Side-chain replacements in a nanobody against ribosomal protein uL22

The target is uL22, a protein of the large subunit of the bacterial ribosome. The site considered here is mostly helical, with a small nonpolar patch bordered by charged side chains.

Target sequence: MEVKAIVKTVRVTPRKARLVLDEIRGLDVDHAAAILRYTPNSASKVIAKVLDSAIANATNNHQLDEEKLYISACYADEGVTMKRFRPRAKGSAAPIMKRTSHITVVVSERA

Starting nanobody sequence: QVQLQESGGGLVQAGGSLRLSCAASGNISSRRLRGWYRQAPGKEREFVAAISGYGHTLYADSVKGRFTISRDNAKNTVYLQMNSLKPEDTAVYYCASYLDKYWGQGTQVTVSS

Structure prediction before any mutation:
């Protein structure tokens, strides 16, 4: 049984999110959580919250055994790109591009 | 039930070394992450080091290069080798399993000048 959590439109680029997700894919949730918690990275903080939500969903809503949970899938999809303009020189503005991601973490029990 | 028992604490002079042990009893998988935390009086418990079932290690910045975590899965035991000890390392040291789900009773480490 696969249990997932999704967070949409987070202010982390898909590339940065995928680097972290690649390090945790397939790991037991305790190992993944330690990597995310003790690696100082804004993407790690966001992904840790998604993982915590997936674990809580698995244990509270599906009565899965937390000690058997592992990350069976995880990925980042490209979200909207937010544009904001900051005044600069006279009569002009430079755009500020803020990419976003949708982050999905799926947990399953090991056999 | 997982039960964790720390040992190896004591009094040591600054610059000295200690080796802490944490033996686990009960049904604990060798895959489970094991870790060390510490708490000085009046302060919050802080992360020190962790080791995964595959030998991957993580360290708090304050102990990198001075402390080494290792595990012996046959004895179901993890170790914390603490070198170049400082008075700031004085605390009760706790081992934990499944990140911070199961805790031992703690062992006192006191580093004197």
């Amino acid at each position: 049984m696969e249990v997932k959590a999704i967070v949409k439109t987070v202010r982390v680029t898909p590339r940065k999110a995928r680097l972290v997700l690649d390090e945790i894919r397939g790991l037991d949730v305790d190992h993944a959580a330690a990597i995310l918690r003790y690696t100082p990275n804004s993407a790690s903080k966001v992904i840790a919250k998604v993982l915590d939500s997936a674990i809580a969903n698995a244990t509270n809503n599906h009565q899965l055994d937390e000690e058997k949970l592992y990350i069976s899938a995880c990925y980042a999809d490209e979200g909207v790109t937010m544009k904001r303009f900051r005044p600069r020189a006279k009569g002009s503005a430079a755009p500020i591009m803020k990419r976003t991601s949708h982050i999905t973490v799926v947990v399953s029990e090991r056999a | 039930q997982v039960q964790l028992q720390e040992s190896g604490g004591g009094l040591v002079q600054a610059g000295g070394s200690l080796r802490l042990s944490c033996a686990a009893s009960g049904n604990i998988s060798s895959r489970r992450l094991r870790g060390w935390y510490r708490q000085a009086p009046g302060k919050e418990r802080e992360f020190v080091a962790a080791i995964s079932g595959y030998g991957h290690t993580l360290y708090a910045d304050s102990v990198k290069g001075r402390f080494t975590i290792s595990r012996d899965n046959a004895k179901n035991t993890v170790y914390l080798q603490m070198n170049s000890l400082k008075p700031e390392d004085t605390a009760v040291y706790y081992c934990a399993s499944y990140l911070d789900k199961y805790w031992g009773q703690g062992t006192q480490v006191t580093v004197s000048s």

On the target, Ala33, Ala34, Ile35 and Tyr38 form the patch, with His31 beside it. Asp28, Asp30, Glu66 and Glu67 supply negative charge, and Arg37 and Arg110 positive charge. Residues are numbered sequentially along each chain, not by an antibody scheme. Every structure and binding effect described here is computed, not measured. Each candidate is made from the template, the best design so far, and compared with it.

The first candidate changes the binder's Arg31 to Glu and Leu99 to Phe. Arg31, in the binding loop CDR1, lies against the similarly charged target Arg110, while Leu99, in CDR3, rests on target Ala34 and Arg37. Applied to the template, the pair is predicted to disfavor binding strongly. No reliable bound structure emerges, so the charge reversal and the larger ring cannot be judged separately.

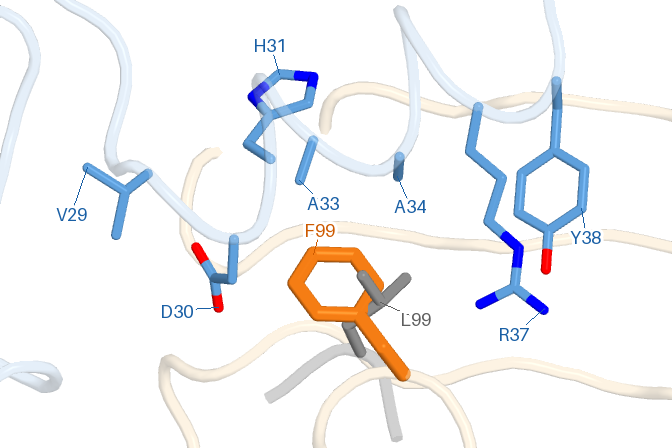
Leu99 to Phe, with the old side chain in gray, the new one in orange and target residues including Ala34, Arg37 and Tyr38 in blue. These views use one predicted model apiece and draw its polar contacts as dashes; a bond that most other predictions lack is treated as absent in the text.

The next candidate changes Leu33 to Ser and Leu58 to Phe. Leu33, in CDR1, touches target Asp30, His31 and Ala34, and its backbone hydrogen-bonds to Asp30. Leu58, in CDR2, covers target Ala34 and Ile35. Put simply, the replacements are expected to make this binder stick much less tightly. Its placement becomes uncertain, perhaps because both alter the fit around Ala34.

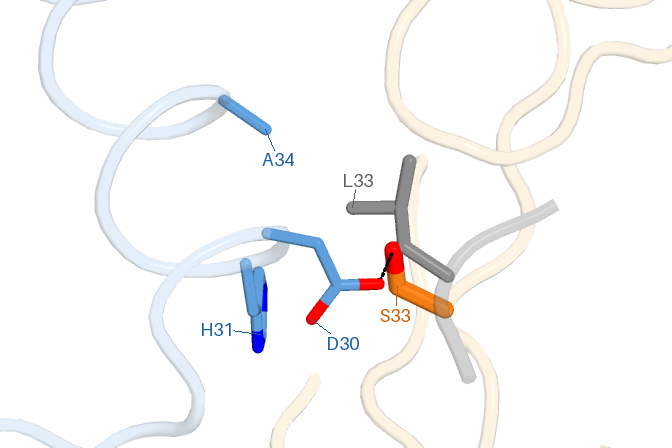
Leu33 to Ser, beside target Asp30, His31 and Ala34.

Another pairing changes Leu33 to Arg and, in CDR2, His56 to Ser. Both original residues touch target His31. With these replacements, the predicted affinity falls sharply. There is no dependable complex to show which is responsible.

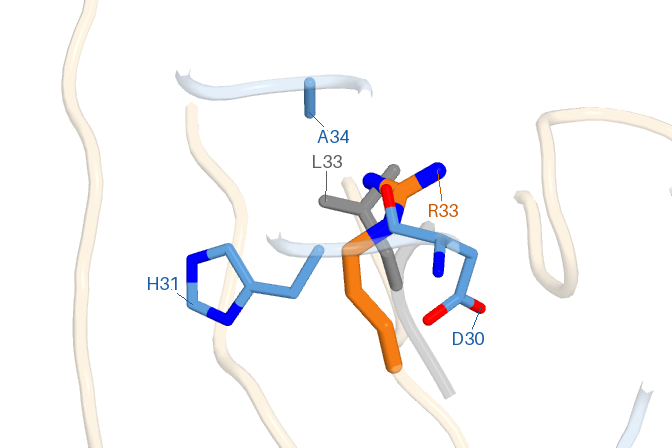
Leu33 to Arg, beside target Asp30, His31 and Ala34.

Leu33 to Ile, made alone, puts an isomer in place of the leucine lying on target Asp30, His31 and Ala34. The computed effect is highly unfavorable for binding, and the binder finds no well-defined position. Isoleucine branches closer to the backbone, a shape that this template may accommodate poorly.

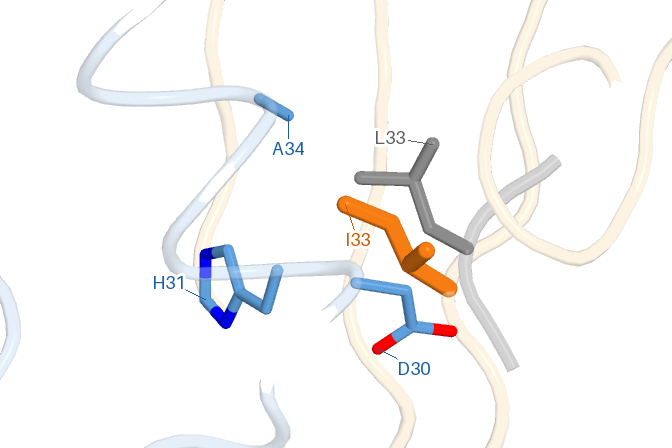
Leu33 to Ile, with target Asp30, His31 and Ala34.

His56 to Gly removes the side chain that leans on target His31. As for this replacement, the binder ends up binding better in the prediction. Gly56 only grazes His31, but contacts shift elsewhere. Binder Ser29 gains a hydrogen bond to target Glu67, and binder Arg32 trades its bond to the Glu67 backbone for a salt bridge with target Glu66. Binder Arg31 no longer sits close to the charge of target Arg110, and binder Leu33 leaves His31. Removing bulk probably lets CDR1 settle more favorably against the acidic residues. This candidate becomes the template.

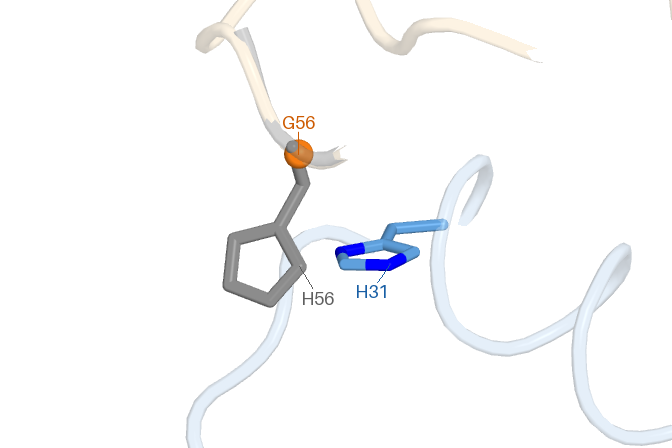
His56 to Gly near target His31, with the old binder superimposed on the new pose.

Ser52 to His enlarges a CDR2 residue that hydrogen-bonds to target Asp28 and touches His31. Applied to the template, it strongly disfavors modelled binding. His52 keeps those contacts and also presses on Asp28. However, binder Arg32 switches from target Glu66 to Asp28, binder Ser29 loses Glu67, and binder Arg31 again approaches target Arg110. The ring seems to fit locally at the expense of the CDR1 arrangement.

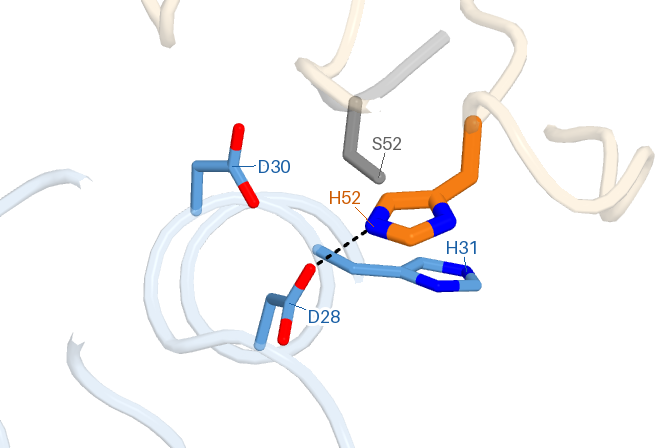
Ser52 to His, with target Asp28, Asp30 and His31.

Leu33 to Gln replaces a side chain that now rests on target Asp30 and Ala34. Put simply, the binder is predicted to stick far less tightly. Gln33 retains the contacts with Asp30 but not Ala34, and binder Arg32 fits less closely against target Glu66. A polar amide may be poorly suited to a place where a hydrocarbon lay against the helix.

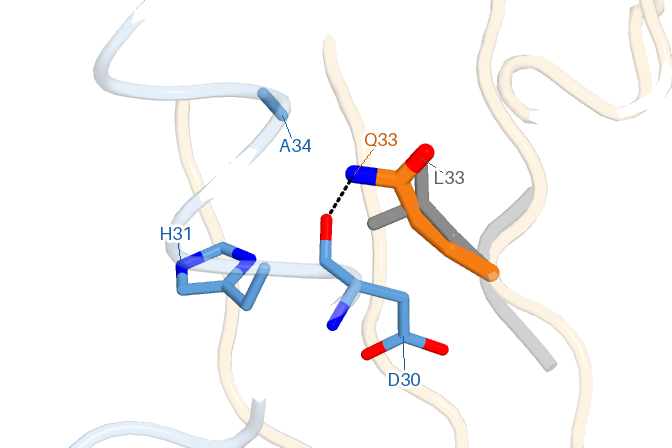
Leu33 to Gln, with target Asp30, His31 and Ala34.

Gly56 to Ile adds a branched side chain where the template scarcely meets target His31. With it, the computed affinity falls steeply. Ile56 contacts His31 and binder Tyr54 gains a hydrogen bond to target Arg110, but binder Ser29 and Arg32 lose their respective links to target Glu67 and Glu66. As with histidine, bulk here appears to gain local contact while costing more valuable interactions elsewhere.

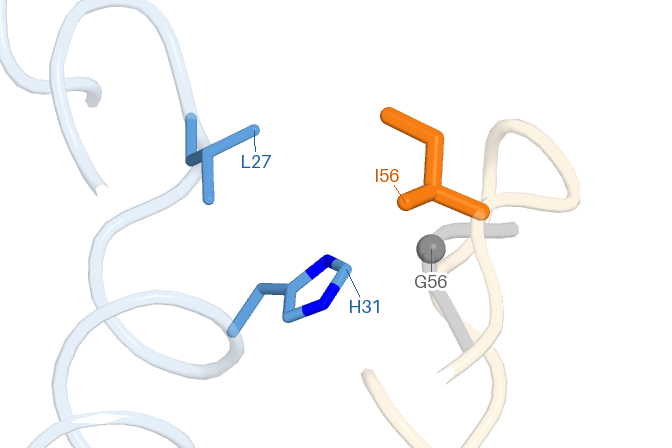
Gly56 to Ile, near target Leu27 and His31.

Leu99 to Ile reshapes a CDR3 residue that sits on target Ala34. The predicted effect is roughly neutral for binding. Ile99 lies against target Tyr38 instead, so one nonpolar contact plausibly compensates for another. The template keeps Leu99.

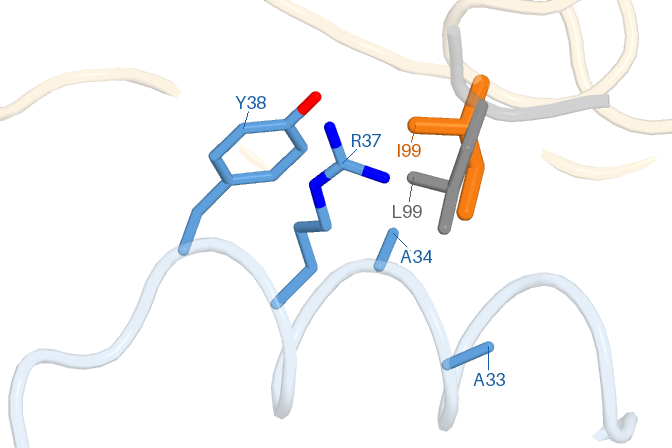
Leu99 to Ile, with target Ala33, Ala34, Arg37 and Tyr38.

Ser29 to Gly and Arg32 to Ser come together in CDR1. Ser29 hydrogen-bonds to target Glu67, while Arg32 lies along Glu67 and forms salt bridges with target Asp30 and Glu66. As for this pair, the modelled binder ends up binding much worse. The shorter residues hardly reach the target, and binder Tyr54 loses its hydrogen bond to the Glu67 backbone. Lost charge pairing is a likely cause, although neither replacement is tested alone.

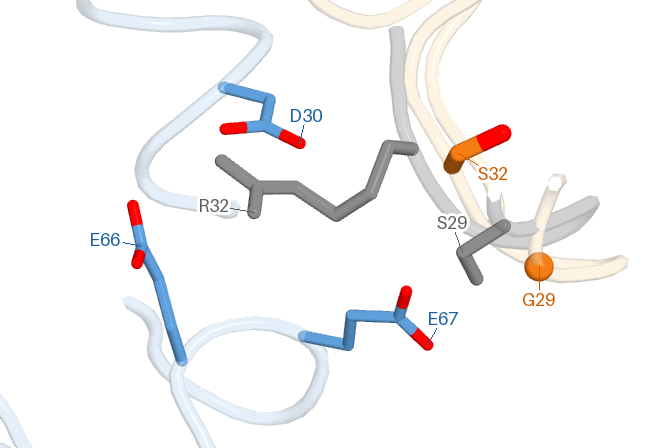
Arg32 to Ser and Ser29 to Gly, with target Asp30, Glu66 and Glu67.

Ser29 to Tyr and Arg32 to Met replace the same partners of target Asp30, Glu66 and Glu67. Applied to the template, they are predicted to disfavor binding greatly. No trustworthy pose results. Methionine is long but cannot form salt bridges, and tyrosine may crowd the loop, so either could contribute.

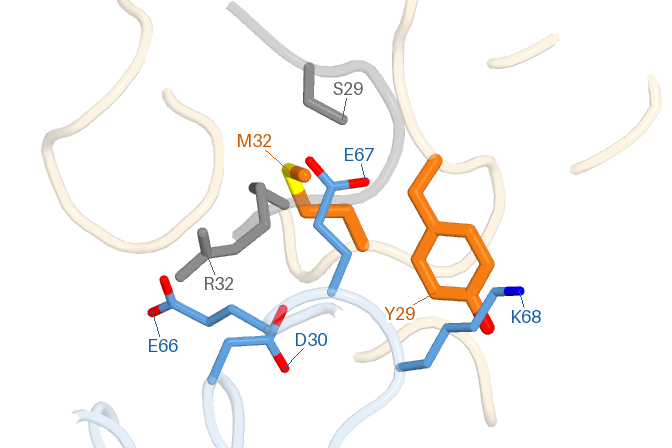
Arg32 to Met and Ser29 to Tyr, with target Asp30, Glu66, Glu67 and Lys68.

Tyr54 to Arg replaces a CDR2 ring that rests on target Asp28 and Arg110 and hydrogen-bonds to the backbone of Glu67. Put simply, the binder is expected to stick less tightly. Arg54 forms a salt bridge with Asp28 but brings positive charge beside Arg110, and binder Ser29 and Ser52 lose their hydrogen bonds to the target. Repulsion and lost bonds probably outweigh the new bridge.

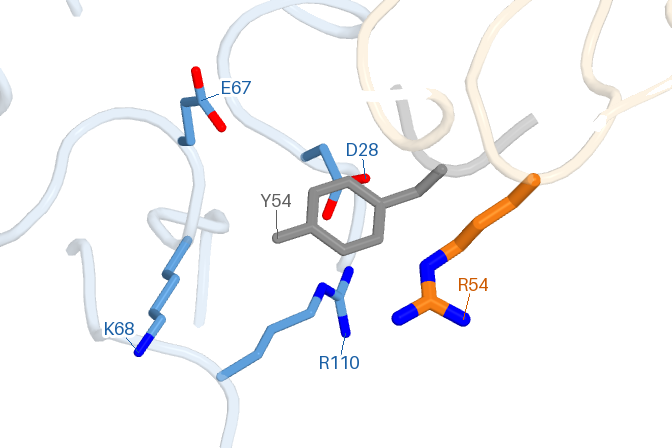
Tyr54 to Arg, with target Asp28, Glu67, Lys68 and Arg110.

Thr57 to Ala trims a CDR2 residue whose backbone hydrogen-bonds to target His31. With this replacement, the predicted affinity falls. Ala57 loses the bond and only brushes His31. Since alanine has the same backbone groups, the threonine side chain may help hold them in position.

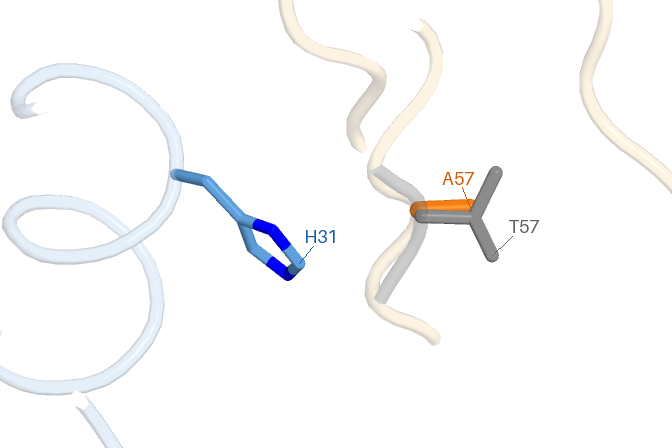
Thr57 to Ala, near target His31.

Leu33 to Tyr introduces an aromatic ring where leucine meets target Asp30 and Ala34. The computed effect is very unfavorable for binding. No convincing complex is found, possibly because the ring is too large for a position whose backbone lies so near the target.

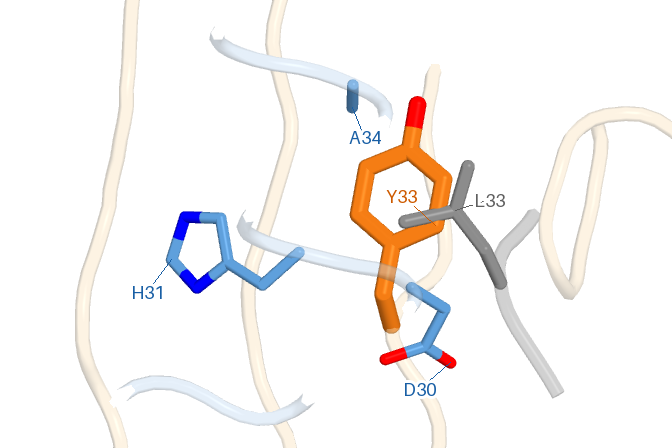
Leu33 to Tyr, with target Asp30, His31 and Ala34.

Leu33 to Ile is next combined with Asp100 to Glu. Leu33 contacts target Asp30 and Ala34, and Asp100, in CDR3, forms a salt bridge with target Arg37. As for this combination, the binder is predicted to end up binding better. Ile33 keeps the backbone bond and close contact with Asp30, though not the contact with Ala34. Glu100 keeps the salt bridge, lies against Arg37 and adds a hydrogen bond to target Tyr38, plausibly through its longer reach. Isoleucine fared badly in the starting design, but both Gly56 and Glu100 distinguish this setting, so no single replacement can take the credit. Ile33 and Glu100 join Gly56 in the template.

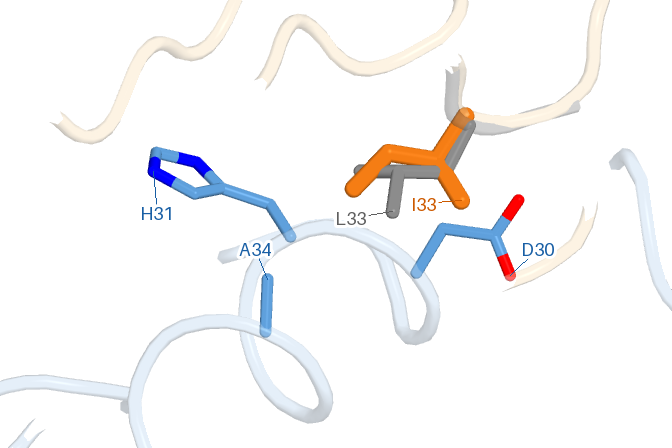
Leu33 to Ile, beside target Asp30, His31 and Ala34.

Tyr54 to Arg is repeated on this template, where the tyrosine still touches target Asp28, Arg110 and the Glu67 backbone. Applied here, it strongly disfavors predicted binding. Arg54 again pairs with Asp28 while approaching Arg110, and binder Ser52 and Thr57 lose their hydrogen bonds to the target. The added charge seems to unsettle the surrounding CDR2 contacts.

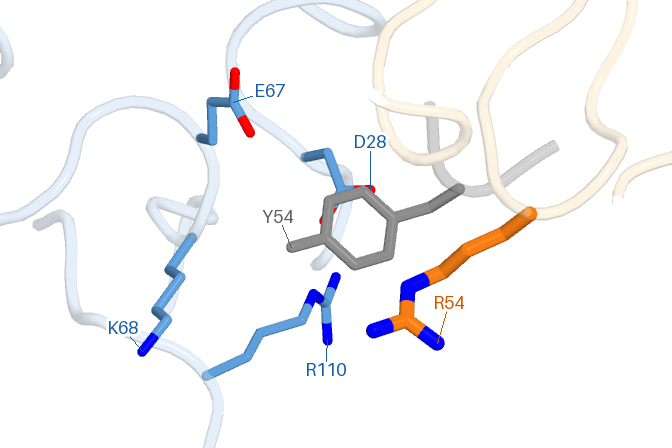
Tyr54 to Arg, beside target Asp28, Glu67, Lys68 and Arg110.

Arg31 to Gln removes the charge from a CDR1 residue that now lies against target Glu67. Put simply, the modelled binder sticks far less tightly. Its pose is too uncertain for contacts to explain the result, though weaker attraction to the acidic surface is one possibility.

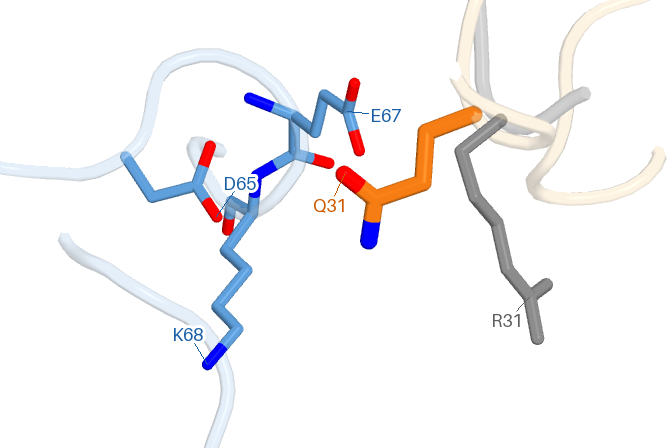
Arg31 to Gln, superimposed on the earlier design's pose, with target Asp65, Glu67 and Lys68.

Tyr54 to Ser keeps a hydroxyl but removes the ring from the residue touching target Asp28, Arg110 and the Glu67 backbone. With it, the expected affinity falls markedly. Ser54 makes no lasting contact, binder Ser52 loses its bond to Asp28, and binder Arg32 loses target Glu66. Binder Arg31 now pairs with Asp28, close to the like charge of Arg110. Together with the arginine candidates, this suggests that the large, uncharged tyrosine helps position both loops.

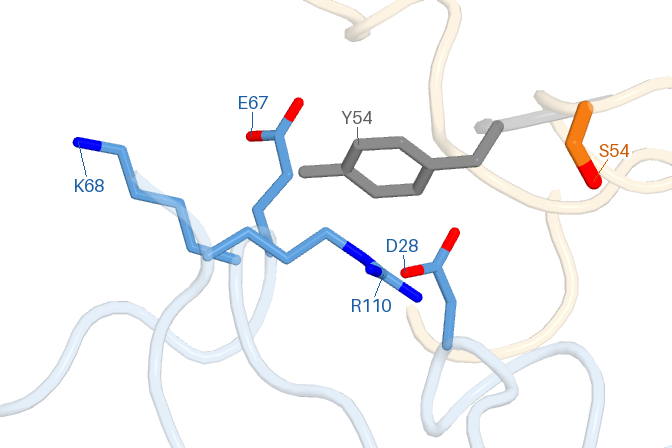
Tyr54 to Ser, with target Asp28, Glu67, Lys68 and Arg110.

The best design overall carries Leu33 to Ile, His56 to Gly and Asp100 to Glu. It is predicted to bind far better than the starting nanobody, and its interface is modelled with confidence.

Final sequence: QVQLQESGGGLVQAGGSLRLSCAASGNISSRRIRGWYRQAPGKEREFVAAISGYGGTLYADSVKGRFTISRDNAKNTVYLQMNSLKPEDTAVYYCASYLEKYWGQGTQVTVSS

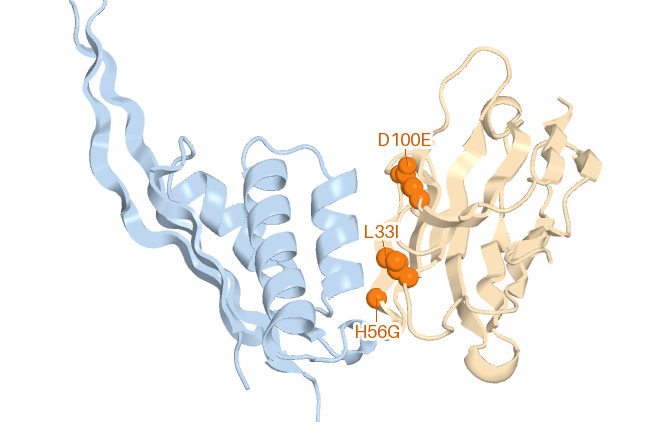
The final complex, with the target in pale blue, the binder in pale orange and the side chains that differ from the start as orange spheres.

The predictions favor a binder that meets the target's acidic residues with positive and hydrogen-bonding groups in CDR1: Arg32 against target Asp30 and Glu66, and Ser29 and Arg31 against target Glu67. Binder position 33 suits a medium-sized aliphatic residue with its backbone bonded to Asp30, the choice of leucine or isoleucine depending on the rest of the design. In CDR2, they favor a small serine at 52, tyrosine at 54, glycine at 56 and threonine at 57.

The target's nonpolar patch is covered by binder Tyr37, Phe47, Leu58 and Leu99, with isoleucine tolerated at 99 in the template where it is tried, while the acidic Glu100 reaches target Arg37 and Tyr38. The predictions argue against bulk at binder positions 52 and 56, polar or aromatic side chains at 33, removal of the CDR1 arginines, and positive charge beside target Arg110. A new local contact is not favored when it displaces the surrounding salt bridges and hydrogen bonds.